A nanobody against bacterial ribosomal protein uL10

The target is uL10, a protein of the large subunit of the bacterial ribosome. The binder is a nanobody, numbered sequentially along its chain rather than by an antibody scheme. All structures and outcomes here are computed, and none has been measured.

Target sequence: MKKAKKYEVVEQIKELVSNSTAIYLVDYKGVNVEDINKLRSTFKKEGVTYKVFKNTLFKKALEDLGGYEQLYDQFVGMTGVAFAGENFVAPAKIIKKYFDETGKFQFKGCYLESNFYPADQLNTLASMPSKEELIAGIIGSINSPASGIVGAINAVMRDIVSLVDEISKKKAA

Starting binder: DVQLQESGGGLVQAGGSLRLSCAASGSISSFLSMGWWRQAPGKEREFVARITSKGFIFLADSVKGRFTISIDSAENTLALQMNRLKPEDTAVYYCFAESSGSYWGQGTQVTVSS

Folding the sequences together gives this model.
């Protein structure tokens, strides 16, 4: 690949990453073409883009942006990336379901905004409520004095991400 | 072709606060992200904070809970509010913007005394 074309790919990656709420790395070794096409379709229904880039170019893009240092050593082997839209936990649920069924598509790590989640945290990520589940839970618990949570949905989701991270750290302690 | 100009650096005692500003020559809304890196004497440049075009904020672990990054689109400036400063925060702080290339300011010195 010529230097100019590598630069274009690096810029494409920077744009995808910058527009995403989360990026999820997976090992796609052993996933056949039929299953990867089904996975792409499942991701797309949730506003998730799944793509494969050369590891060195993806790593270069993350190095240029900054803040992703804990993923750098994961850019080895057959690595694919899921770029989350508004539903930042959808990729975790899809990855976990397929992995539980097949033993393939192994989660390698994720950045959810500025928060790093290593490979052993997939269950934690997949257990996070979706936006729809949060809204349904709020409606079902209307007798709760949670007026502060009824505000902007994005702010509520950010608060829950922080809380789940803190609970994980307390449990590890 | 983007020009970045930092201000607000200086000397401060440990536990104190400083606010850095970065003025951009181009429209700040056109960048993929903007942020701050720092370089202490004898160390490699390290990531501090950035904010993306979608408003997502990234903070290095060493500054989480102490530093806040923001954009003022009307004034076309990037700000870094640094609270509870430590001697370890002593460095030259560089404004950074990612667009159709990487752009850097000239840097501003922040010195935190014990």
């Amino acid at each position: 690949m010529k230097k100019a074309k590598k630069y274009e790919v690096v810029e494409q990656i920077k744009e995808l990453v910058s527009n995403s709420t989360a990026i999820y790395l997976v090992d796609y070794k052993g996933v056949n073409v039929e299953d990867i096409n089904k996975l792409r379709s499942t991701f797309k229904k949730e506003g998730v883009t799944y793509k494969v880039f050369k590891n060195t170019l993806f790593k270069k893009a993350l190095e240029d942006l900054g803040g992703y240092e804990q993923l750098y050593d994961q850019f080895v082997g057959m690595t694919g990336v899921a770029f989350a839209g508004e539903n930042f936990v959808a990729p975790a649920k899809i990855i976990k379901k397929y992995f539980d069924e097949t033993g393939k598509f192994q989660f390698k790590g994720c950045y959810l905004e500025s928060n790093f989640y290593p490979a052993d945290q997939l269950n934690t990520l997949a257990s996070m409520p979706s936006k729809e589940e949060l809204i349904a839970g709020i409606i079902g618990s209307i007798n709760s004095p949670a007026s502060g949570i009824v505000g902007a949905i994005n702010a509520v989701m950010r608060d829950i991400v922080s809380l789940v991270d803190e609970i994980s750290k307390k449990k590890a302690a | 072709d983007v020009q970045l100009q930092e201000s607000g650096g200086g000397l401060v005692q440990a536990g104190g606060s400083l606010r850095l500003s970065c003025a951009a020559s181009g429209s700040i809304s056109s960048f993929l992200s903007m942020g701050w890196w720092r370089q202490a004497p004898g160390k490699e440049r390290e990531f501090v904070a950035r904010i993306t075009s979608k408003g997502f904020i990234f903070l290095a672990d060493s500054v989480k809970g102490r530093f806040t990054i923001s954009i003022d689109s009307a004034e076309n400036t990037l700000a870094l509010q640094m609270n509870r400063l430590k001697p370890e925060d002593t460095a030259v702080y560089y404004c950074f913007a990612e667009s159709s290339g990487s752009y850097w300011g000239q840097g501003t010195q922040v010195t935190v005394s014990s």

The target's site includes a helical stretch bearing E11, K14, E15 and N19, a helix end and loop running from D64 through L65, G66 and G67 to Y68, and a patch around T21, E113 and S114. Each candidate is made from the incumbent, the best design so far, and compared with it.

The first candidate carries R50Y/K54L in CDR2. Next to the incumbent, it is predicted to bind far worse. In the starting binder, R50 hydrogen-bonds to the backbone of target L65 and G66 and to Y68, while K54 rests against target N19. The variant finds no reliable pose. Tyrosine cannot reproduce arginine's array of hydrogen-bond donors, a plausible cause, though K54L may contribute.

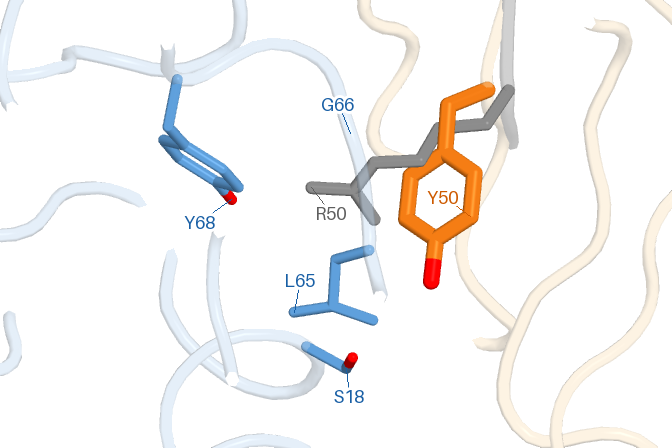
R50Y overlaid on the incumbent's pose near target L65, G66 and Y68, with the old side chain gray, the new one orange and target residues blue. In every panel, a dashed line is a polar contact in that particular model; only those that persist from model to model count as bonds in the text.

The binder with R50L/S53D should bind far less avidly than the incumbent. Leucine has no side-chain donors for the target backbone, and aspartate puts a charge where serine only grazed target N19. No convincing complex emerges, and the two effects cannot be separated.

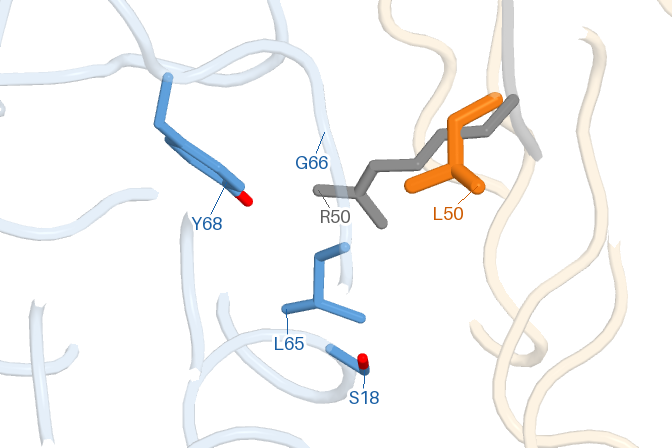
R50L overlaid on the incumbent's pose near target L65, G66 and Y68.

With K54G/E98G, predicted affinity falls sharply. Binder E98, in CDR3, lies against target K14 and L65 and forms a salt bridge with K14, although it also sits near the like-charged E11. The glycines remove this side chain and the one touching target N19, and may loosen both loops. The pose becomes uncertain.

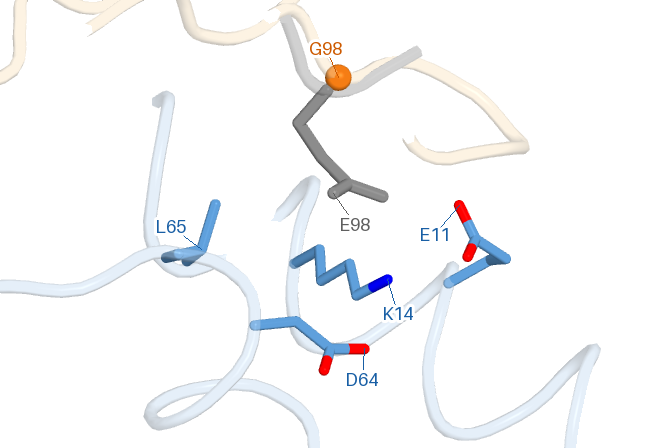
E98G overlaid on the incumbent's pose near target E11, K14 and L65.

Compared with the incumbent, the binder carrying K54S/F58Y shows a loss of predicted affinity. Tyrosine keeps the phenylalanine's packing on target Y68, E113 and S114 and adds a hydrogen bond to Y68. Serine, however, gives up target N19 and merely brushes S18, and binder E98 now lies near the target's acidic D64. These costs may outweigh the new bond.

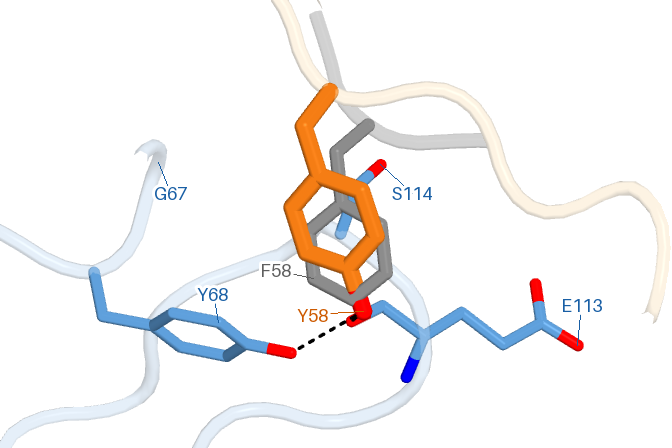
F58Y beside target Y68, E113 and S114.

When introduced together, F58Y/E98G severely impair modelled binding. No dependable pose remains. Since the previous candidate holds a pose with Y58, suspicion falls on the loss of the side chain that meets target K14, though E98G is not tested alone.

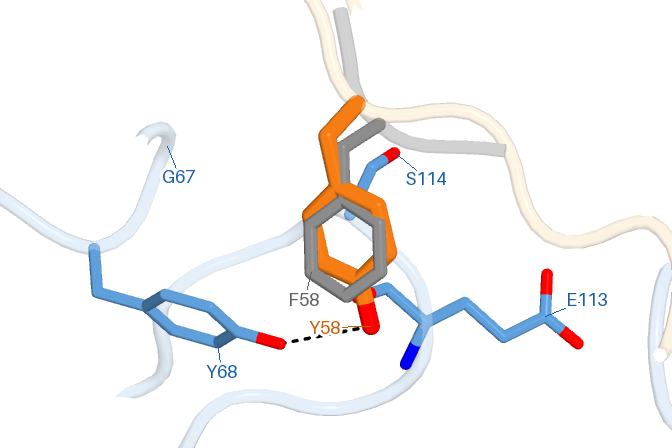
F58Y with target G67, Y68, E113 and S114.

Next to the incumbent, the R50F variant is predicted to bind far worse. This single edit is enough to leave the complex without a credible pose. Phenylalanine offers bulk but no hydrogen bonds, which suggests that the backbone carbonyls near the target's helix end need arginine's donors.

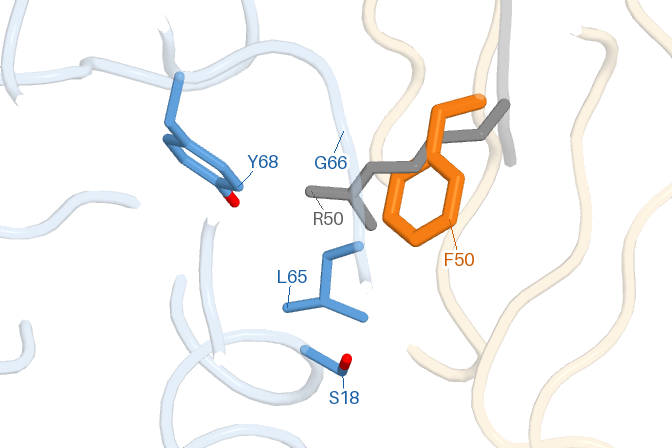
R50F overlaid on the incumbent's pose near target L65, G66 and Y68.

The binder with E98H/S99K should bind more avidly than the incumbent. Histidine gives up the salt bridge but still packs on target K14, and it replaces the like-charge encounter with E11 by a hydrogen bond. K99 makes no lasting contact, whereas serine grazed E11. Elsewhere, binder S102 gains a hydrogen bond to target K14, L32 leaves K14, and F58 trades target E113 for G67. Relief of repulsion is a reasonable explanation, to which either edit could contribute. Both are carried forward.

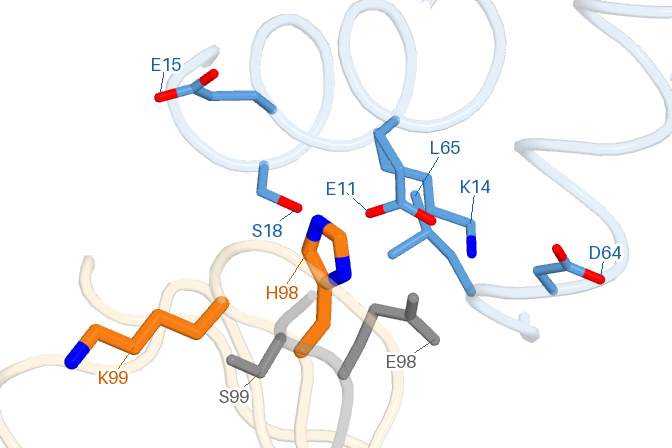
E98H/S99K near target E11, K14, E15 and L65.

With F58Y alone on this new incumbent, predicted affinity declines. The tyrosine again hydrogen-bonds to target Y68, and it reaches E113 while losing G67. The contacts do not readily explain the decline; the hydroxyl may cost more to desolvate than its bond returns.

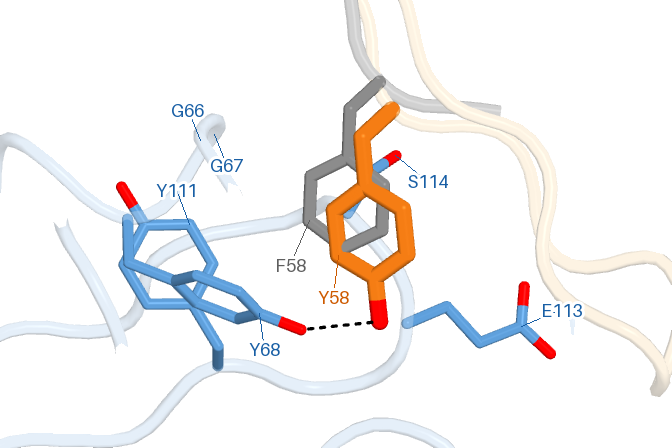
F58Y among target G67, Y68, E113 and S114.

Compared with the incumbent, the binder carrying S33K/F56H/F58L shows a large loss of predicted affinity. The two phenylalanines had covered target T21 and E113, and G67, Y68 and S114, respectively. One becomes more polar and the other smaller, while a long lysine enters CDR1 where serine skimmed target L65. No trustworthy pose is available to apportion the loss.

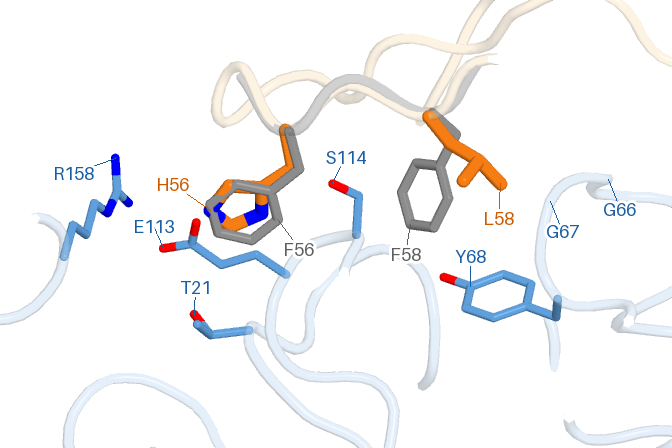
F56H and F58L overlaid on the incumbent's pose near target T21, Y68, E113 and S114.

Introducing K54R/F56M/F58G impairs modelled binding. Arginine hydrogen-bonds to the backbone of target N19 and forms a salt bridge with E86, methionine keeps the packing on T21 and E113, and binder I57 and K64 gain hydrogen bonds to target S114. But glycine vacates the surface over target G67 and Y68, and binder R50 loses its hold on L65. The added polar contacts apparently fail to compensate.

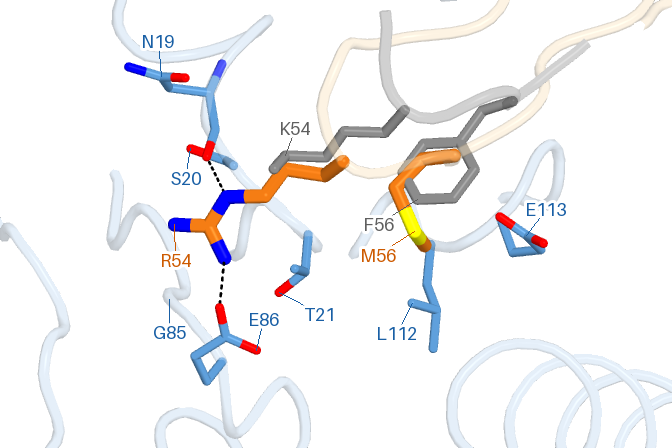
K54R/F56M near target N19, T21, E86 and E113.

Next to the incumbent, the S33I/F58G/S102T variant is predicted to bind far worse. The pose shifts: isoleucine settles on target S18, glycine again abandons G67 and Y68, and threonine only grazes K14, to which serine was hydrogen-bonded. Weakening two separate footholds may be what lets the binder slide.

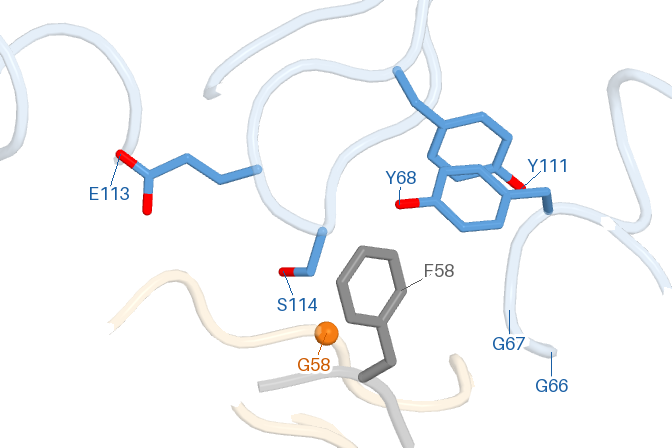
F58G near target G67, Y68 and S114.

The binder with K54Y/H98G/S100D should bind far less avidly than the incumbent. Tyrosine puts a ring beside target N19, glycine removes the histidine's contacts with E11 and K14, and aspartate brings negative charge back near E11. As with the other glycine-98 variants, no firm pose results, although all three edits are suspect.

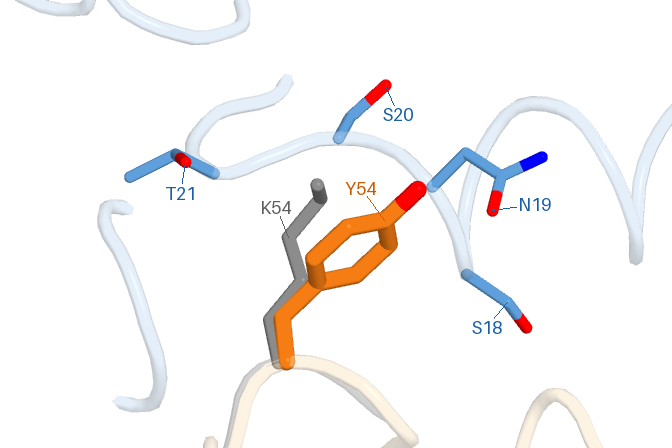
K54Y overlaid on the incumbent's pose near target S18, N19 and S20.

With R50L/S102L, predicted affinity drops steeply. Leucines replace the side chains that hydrogen-bond to the target's L65–Y68 segment and to K14. The complex cannot be placed with confidence, as with every earlier replacement of binder R50.

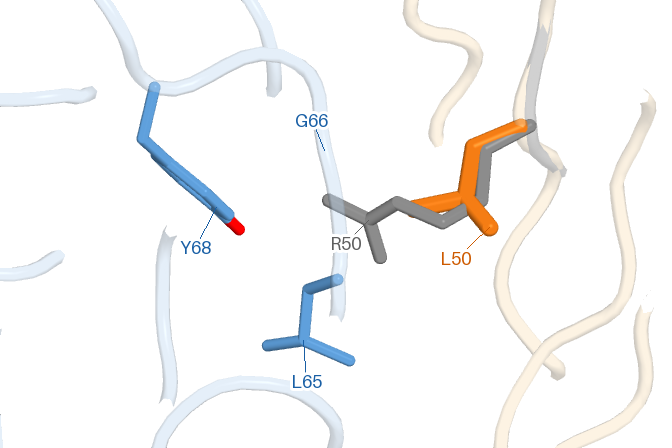
R50L overlaid on the incumbent's pose near target L65, G66 and Y68.

Compared with the incumbent, the binder carrying F96E shows a gain in predicted affinity. This CDR3 phenylalanine only skims target D64 and L65, and glutamate only skims D64. The contacts do not explain the gain, especially with one acid approaching another. The edit is carried forward.

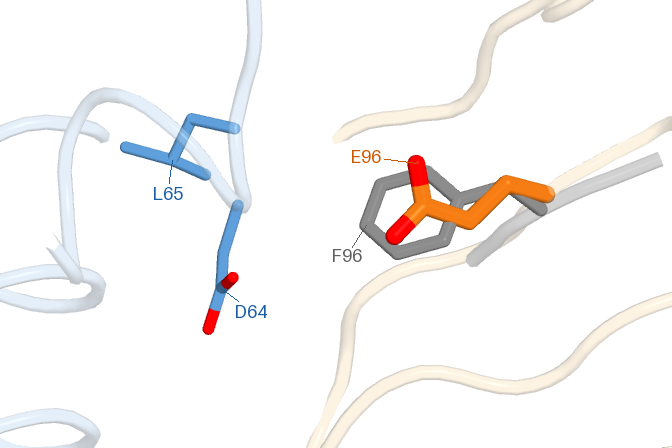
F96E beside target D64 and L65.

Introducing F56L/E96Y/H98V improves modelled binding. Leucine preserves the packing on target T21 and E113, tyrosine makes a new hydrogen bond to K14, and valine packs on that same lysine, though without the histidine's contact with L65. Binder S102 now also hydrogen-bonds to target E11 through both backbone and side chain, and R50 packs on Y68. A better-fitted surround for K14 and E11 may account for the gain, but no edit is isolated. This candidate becomes the incumbent.

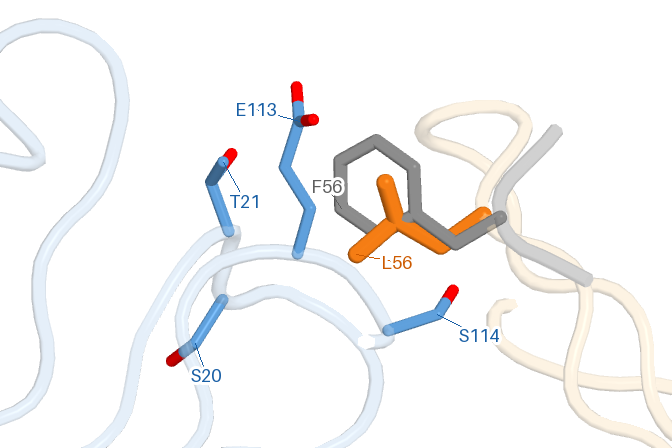
F56L near target T21, E113 and S114.

Next to the incumbent, the S102K variant is predicted to bind far worse. Lysine forms a salt bridge with target D64 but forfeits serine's hydrogen bonds to E11 and K14. Binder Y96 also loses its bond to K14, and L56 leaves target T21. One ion pair seems a poor exchange for that network.

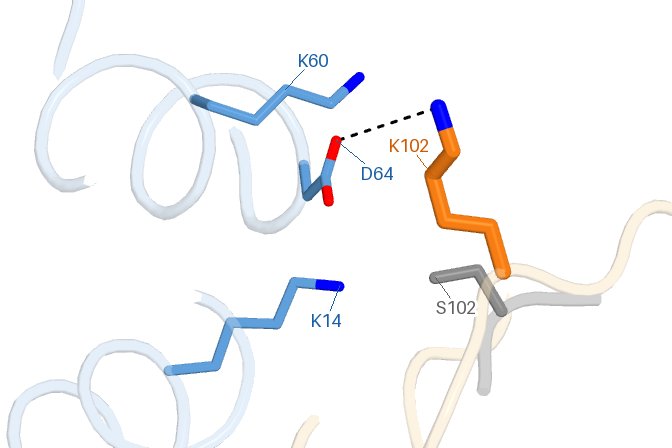
S102K near target K14 and D64, with the earlier binder overlaid on the new pose.

The best design overall is therefore the one produced by F56L/E96Y/H98V. It differs from the start by F56L/F96Y/E98V/S99K and is predicted to bind far better, with a confidently modelled interface.

Final binder: DVQLQESGGGLVQAGGSLRLSCAASGSISSFLSMGWWRQAPGKEREFVARITSKGLIFLADSVKGRFTISIDSAENTLALQMNRLKPEDTAVYYCYAVKSGSYWGQGTQVTVSS

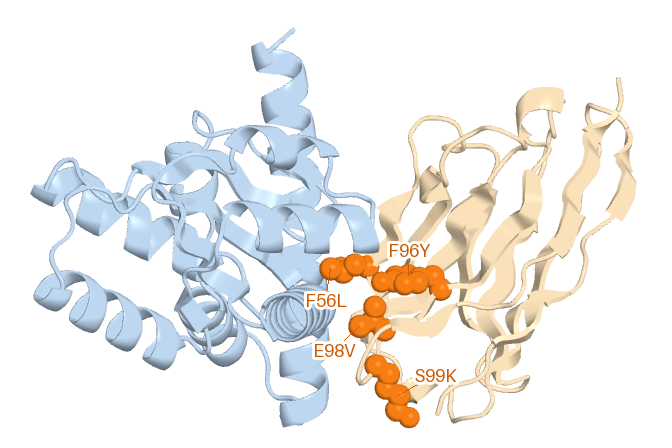
The final complex, with the target pale blue, the binder pale orange and side chains that differ from the start as orange spheres.

The predictions favor a binder that holds three neighboring parts of this target. At the L65–Y68 segment, they favor arginine at binder position 50 to donate hydrogen bonds, with framework W37 and F47 against the target's glycines and phenylalanine at 58 over G67, Y68 and S114. At target T21 and E113, a nonpolar side chain at binder 56 serves, and it need not be aromatic; K54 remains beside target N19. Around target E11 and K14, they favor uncharged partners: tyrosine at 96, a packing residue such as valine at 98, and a small hydrogen-bonding serine at 102.

The predictions disfavor replacing binder R50, adding a hydroxyl to F58 and putting lysine at 102. Glycine at 58 or 98 and acidic residues facing target E11 also look unfavorable, although that evidence comes from combined edits. A new salt bridge or hydrogen bond is no assurance of better predicted binding when established contacts are lost along the way.